The starting design was a nanobody modelled against a ComF family protein from Ezakiella, possibly a single domain of it.

Target: MQGNCPICKRGKGLVCDQCFSEFKRNDAQVKLKYVDQTITPFTYDGILKDIMLDFKFGKNYAWGKILGQVLYRALAEEDFDFKSYDLVTFIPSDFIRMAKRGFNQAELMAKSFAECAGLDCRATMRRTKLQKESHKATGKVRENIDHKFKAKESGLKGAKRVIIIDDIITTGRTISEAGKCIKLATNAEVLALALLGDYK

Starting nanobody: DVQLVESGGGLVQPGGSLRLSCAASGDTISNYLMGWYRQAPGKQRELVATISSVGFTNYADSVKGRFTISRDNAKNTVYLQMNSLRPEDTAVYYCNAIKPLPRGETVEYWGQGTLVTVSS

Folding the sequences together gives this model.
Amino acid sequence: MQGNCPICKRGKGLVCDQCFSEFKRNDAQVKLKYVDQTITPFTYDGILKDIMLDFKFGKNYAWGKILGQVLYRALAEEDFDFKSYDLVTFIPSDFIRMAKRGFNQAELMAKSFAECAGLDCRATMRRTKLQKESHKATGKVRENIDHKFKAKESGLKGAKRVIIIDDIITTGRTISEAGKCIKLATNAEVLALALLGDYK
Amino acid sequence: DVQLVESGGGLVQPGGSLRLSCAASGDTISNYLMGWYRQAPGKQRELVATISSVGFTNYADSVKGRFTISRDNAKNTVYLQMNSLRPEDTAVYYCNAIKPLPRGETVEYWGQGTLVTVSS
């Protein structure tokens, strides 16, 4: 017996058909360096924006499985050829973020997505620098300081077509650098895949 | 700039109850992710509870079933109802706000804290 939809609390399934149909679709086509294709099925808006904030900062671990399944469903509805890919991987967390959050949002979504798609999911890279924070008397402001990665060659052995998952793509700098890392290590074809795109 | 002011802390016996309030000023918090954290002497600050702008809640395992977070956007205020208090709940309790910004960016704000002491 399935529980109620975690969004509306009334529909059936993990995310019911009604709630899924109300997610705002992203029609933007984005070309990013060092990736062969970019897919972001939804915009960073509405209820998905609130869910993502809760996932990342409310430490609501349960969203990882749910959002990975939502991402799979979005691609499946477009007849995406999952079987043409060898490997799902994800944007790694740094040491400081892992210590504060306790888990990697992209990893949780990627594992759930890969499970639905019948694909292997492996860590394939690590970050090479630590993220910095700055403080004010009454507030904290987060700073973006580095997007460089180092390949974990054992995770990439034999992979020819790779999906890199992140939770949101904005400028694309992070996922482009990850794509570069993979292409230098194995010269694989790379799909950049994120649940949300915010390209304005 | 957002300021968060906690109130409602104090001394209470084990098994007792307290209700903490966090009044926000400088901006409307209706779109913010709000939370309560606590820090006991000699320990790291830990998450207690969060509430999203749409009412999704999350609780630390140690407080599930005993604490309830709520928000009143009309009063720009967040609450933590603490029931069945235990000595290990003794800590300074801090209000936290995460303001969403465009392009997935955020700003984080902290209150100054309110002391809760659970002792017989």

Numbering is sequential along each chain, and residues are the nanobody's unless marked as the target's. CDR2 lay along a helical stretch of the target, with F56 among target I7, I47, I51 and W63. L33 of CDR1 and I98 and T106 of CDR3 surrounded target F57, while R103 reached the target's C-terminus.

All structures and changes in binding were computed, with nothing measured in the lab. Each candidate was compared with the template, the best design up to that point.

## Candidate 1

R103→V/E108→I was expected to hurt binding severely. In CDR3, R103 had touched target T170 and K200 and hydrogen-bonded to target D198 and K200, whereas E108 only grazed the target. No reliable pose emerged, leaving the new contacts unknown.

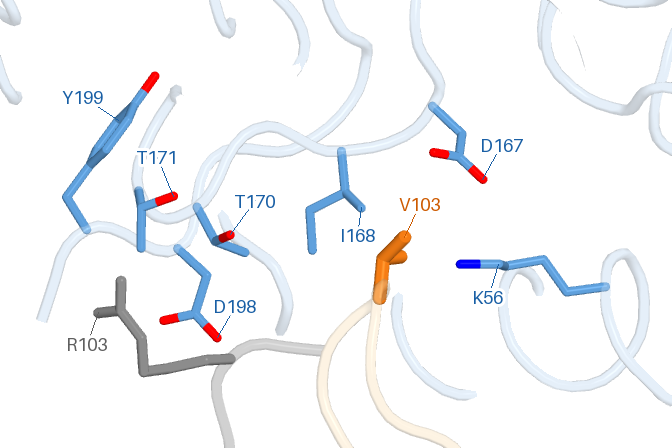
R103→V on the template's pose near target T170 and D198, with the old side chain gray, the new one orange and target residues blue. The close-ups each come from a single predicted structure, whose polar contacts are dashed; the discussion ignores those that don't recur across predictions.

## Candidate 2

F56→Y/E105→N was also expected to hurt badly, and the candidate could not be placed with confidence. E105 in CDR3 had no lasting contact. Tyrosine's hydroxyl may have suited the nonpolar surroundings of F56 poorly.

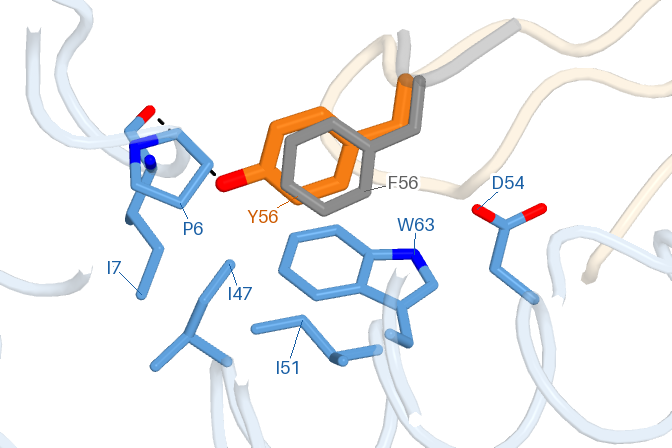
F56→Y beside target I7, I47, I51 and W63.

## Candidate 3

For I98→R/R103→E, the expected harm was large. The pair put a charge where I98 had met target F57 and reversed another near target D198. Either could have been costly, but the binding geometry remained unresolved.

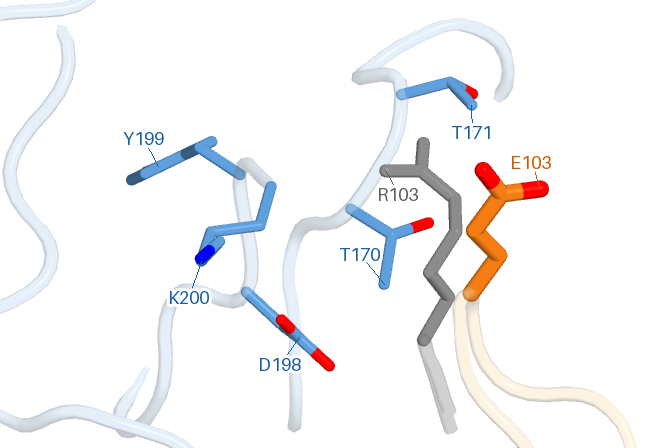
R103→E on the template's pose, near target T170, D198 and K200.

## Candidate 4

T106→V/V107→A was expected to help, and became the template. Valine kept threonine's contact with target F57 while replacing a hydroxyl with a methyl, plausibly a better match for an aromatic ring. A107 gave up marginal contacts with target K140 and V141. The gain, attributable only to the pair, came although T50 lost its hydrogen bond to target G58 and R103 now lay near the like charge of target K200.

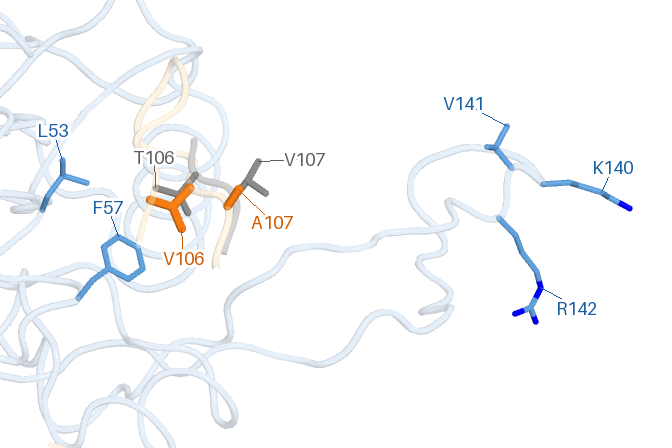
T106→V/V107→A with target F57, K140 and V141.

## Candidate 5

L33→W/P100→L was expected to hurt considerably. L33 had rested against target D54 and F57, and P100 in CDR3 against target L53. No dependable complex was obtained; the larger side chains may have crowded the helix.

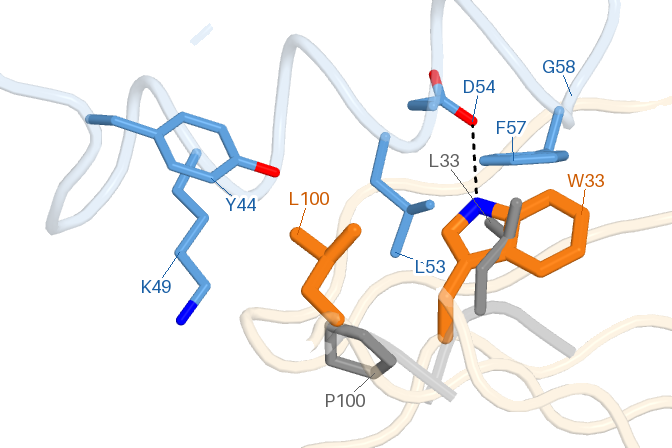
L33→W/P100→L beside target L53, D54 and F57.

## Candidate 6

N58→Y/R103→Q was expected to hurt greatly. Q103 removed the like-charge pairing, touched target T170 and made a backbone hydrogen bond to target D198. In CDR2, however, Y58 merely leaned on target K59, where asparagine had hydrogen-bonded to the backbone of target G58 and K59. Losing those bonds may have outweighed any relief.

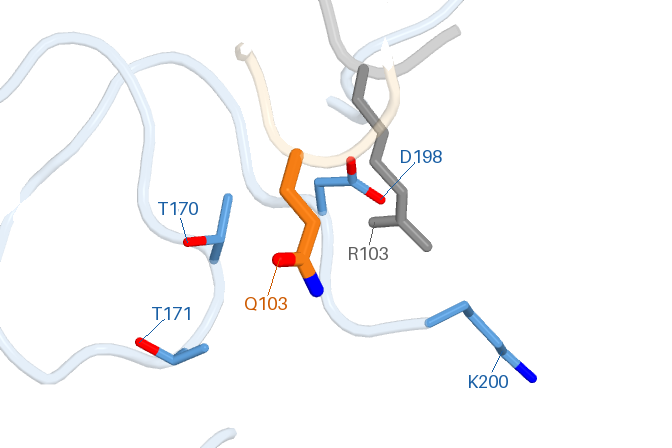
R103→Q near target T170, D198 and K200.

## Candidate 7

G104→Q/V106→F was expected to hurt. G104 in CDR3 had only brushed target Y44, whereas glutamine lay against target Y44 and I168, and F106 still met target F57. These contacts did not explain the decline.

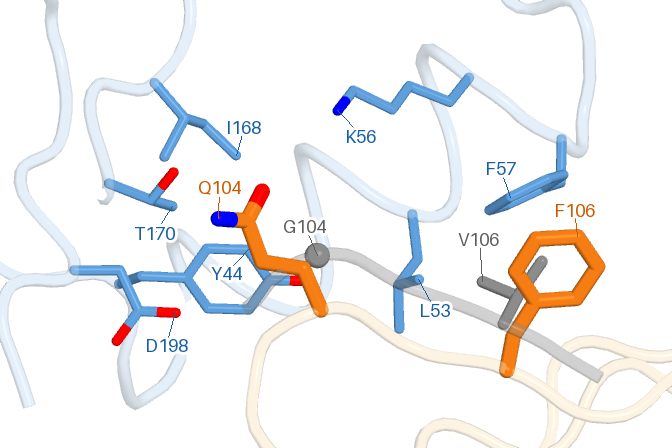
G104→Q/V106→F with target Y44, F57 and I168.

## Candidate 8

P100→G/R103→L was likewise expected to hurt. G100 traded proline's contact with target L53 for a backbone hydrogen bond to target K49, and uncharged L103 touched target T170 and K200. Meanwhile V54 lost target D50 and F56 lost target I47. Glycine may have loosened CDR3, though its effect was not isolated.

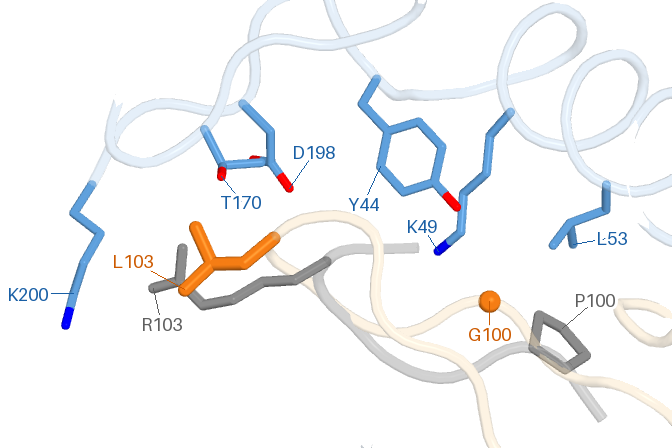
P100→G/R103→L with target K49, L53, T170 and K200.

## Candidate 9

With V54→Y/F56→Y, both in CDR2, the expected harm was substantial. The pose shifted. Y54 retained valine's contacts with target I47 and D50, but Y56 left the three target isoleucines and lay against target N60 and W63. As in candidate 2, this suggested that the nonpolar patch accepted tyrosine poorly.

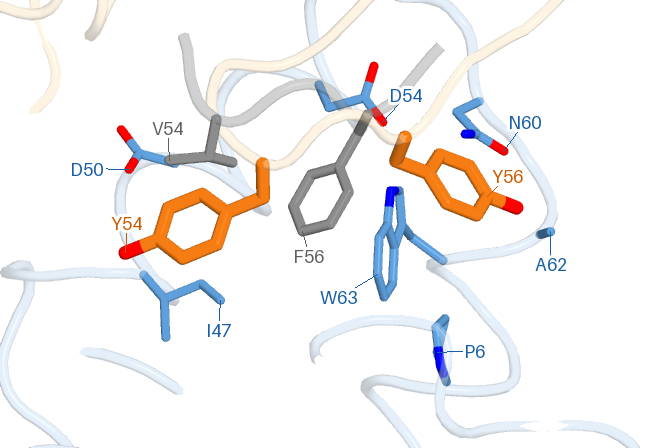
V54→Y/F56→Y near target I47, D50, N60 and W63.

## Candidate 10

F56→D/V106→T was expected to hurt sharply, and yielded no trustworthy pose. Both mutations made hydrophobic contact points more polar. Aspartate would lose the ring's surface and, in the old position, bring a charge among the target's isoleucines.

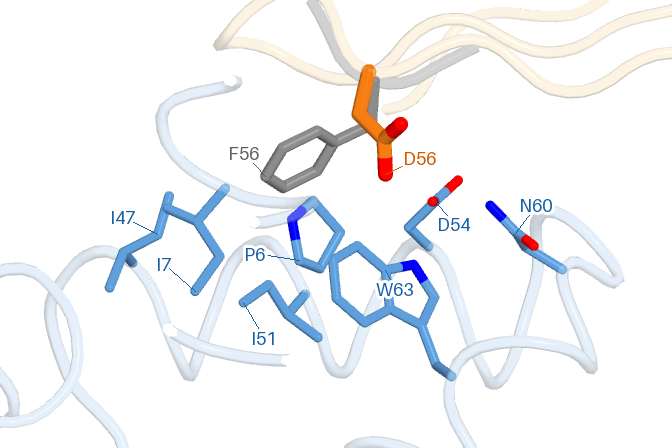
F56→D on the template's pose, among target I7, I47, I51 and W63.

## Candidate 11

F56→M/N58→D was expected to hurt markedly. The nanobody bound differently in the model, with M56 against target Y61 and D58 lacking any stable partner. Flexible methionine may have replaced the ring poorly, and aspartate cannot donate the side-chain hydrogen bonds that asparagine can.

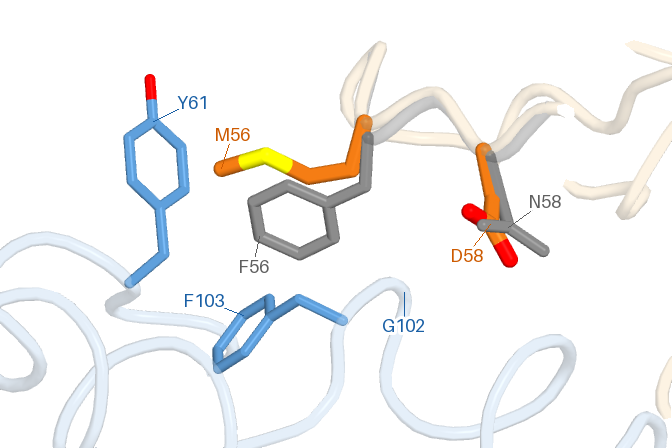
F56→M/N58→D, with the template laid onto the new pose, near target Y61, G102 and F103.

## Candidate 12

Large harm was expected from L33→W/V106→L. Both mutations enlarged side chains that had flanked target F57, and the placement became uncertain. Crowding was a plausible cause, as in candidate 5, although tryptophan was never tested alone.

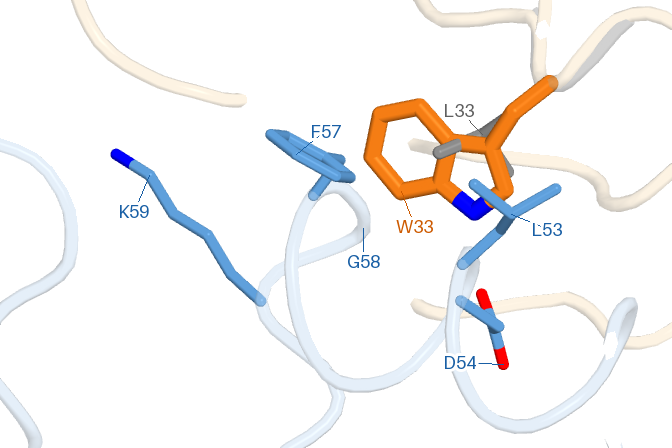
L33→W on the template's pose, beside target D54, F57 and G58.

## Candidate 13

T50→N/V106→T was expected to hurt heavily. N50 in CDR2 turned a simple contact with target G58 into a hydrogen bond to its backbone, and T106 stayed on target F57. Yet framework L47 lost target K59, V54 lost target D50 and F56 lost target I47, so the new bond apparently did not compensate.

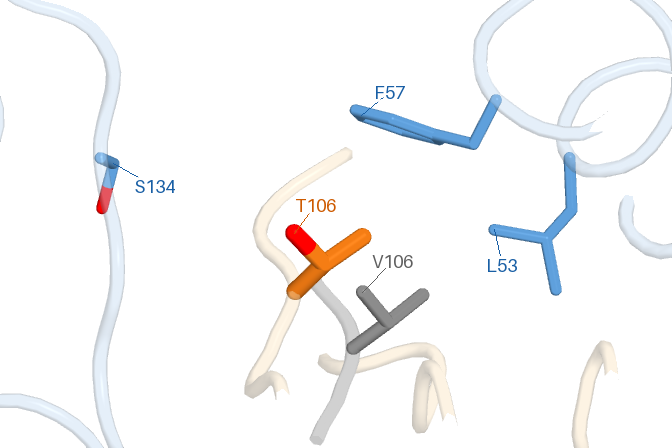
V106→T beside target L53 and F57.

## Candidate 14

R103→L/V106→T was expected to hurt a great deal. L103 removed the like charge, touched target D198 and K200, and made a backbone hydrogen bond to the former. T106 still met target F57. The contacts offered little explanation, although the result fitted a preference for valine over threonine at 106.

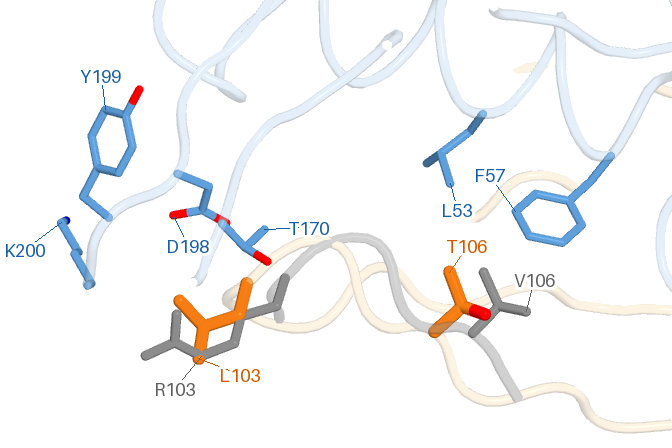
R103→L/V106→T with target F57, D198 and K200.

## Candidate 15

S53→A/V54→A was expected to help, and this candidate became the template. In CDR2, S53 had hydrogen-bonded to target D50, and V54 had lain against target I47 and D50. Both alanines now bonded to target D50 through their backbones, and S52 added a hydrogen bond to it. Smaller side chains may have let the loop close around the aspartate.

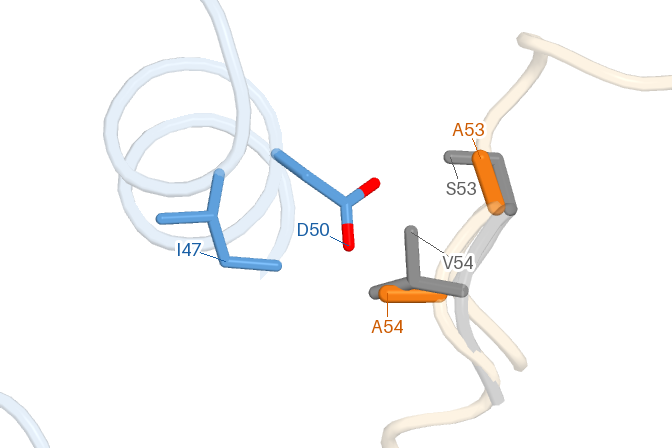
S53→A/V54→A beside target I47 and D50.

## Candidate 16

I98→E/V106→I was expected to hurt severely. Both original residues had touched target F57, and no credible pose remained. With candidate 3, this suggested that a charge of either sign at 98 suited the ring poorly, though the accompanying mutations may have contributed.

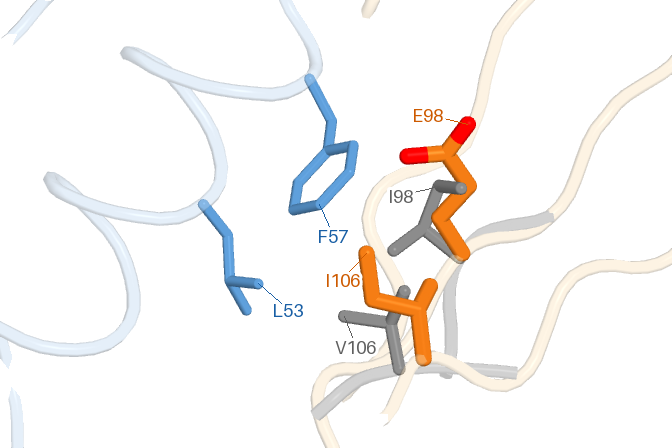
I98→E/V106→I on the template's pose, beside target L53 and F57.

## Candidate 17

For S52→N/T57→E, both in CDR2, the expected harm was large. S52 had hydrogen-bonded to target D50 and touched target D54. N52 bonded to the backbone of target D50, but the bonds from A53 and A54 disappeared, as did that from N58 to target K59. Position 57 only skimmed target N60 before and after, so the larger residue at 52 was the likelier cause.

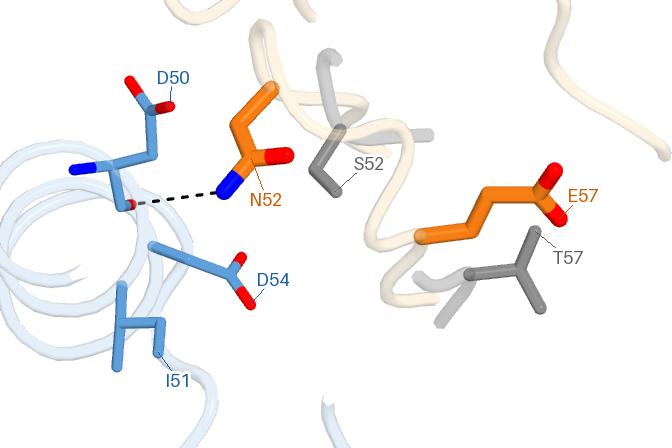
S52→N/T57→E with target D50, I51 and D54.

## The resulting design

Candidate 15 was the best overall, carrying S53→A/V54→A/T106→V/V107→A. Its modelled interface was confident, and it was expected to bind far better than the starting design.

Final nanobody: DVQLVESGGGLVQPGGSLRLSCAASGDTISNYLMGWYRQAPGKQRELVATISAAGFTNYADSVKGRFTISRDNAKNTVYLQMNSLRPEDTAVYYCNAIKPLPRGEVAEYWGQGTLVTVSS

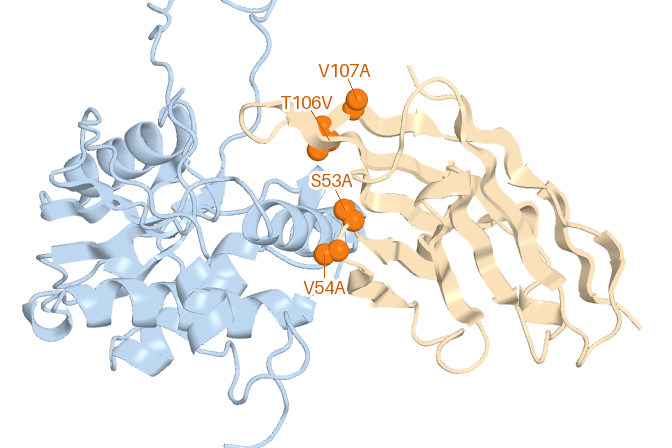
The whole final complex, with the target pale blue, the nanobody pale orange and side chains that differ from the start as orange spheres.

## What the predictions favored

Mutations always came in pairs, so preferences at single positions were inferred. The predictions favored phenylalanine at 56 against target I7, I47, I51 and W63, and medium-sized aliphatic residues, L33, I98 and V106, around target F57. Target D50 was best served by small residues at 52 to 54, with serine and the loop backbone supplying hydrogen bonds. N58 held the backbone of target G58 and K59, supported by T50 and L47. P100 covered target K49 and L53, and no replacement of R103, which bonded to target D198 and K200, appeared in an improved candidate.

The predictions disfavored tyrosine, aspartate or methionine at 56, charge at 98, extra bulk or polarity around target F57, and larger residues near target D50. Added contacts or hydrogen bonds alone did not ensure better predicted binding, particularly when established CDR2 contacts were lost.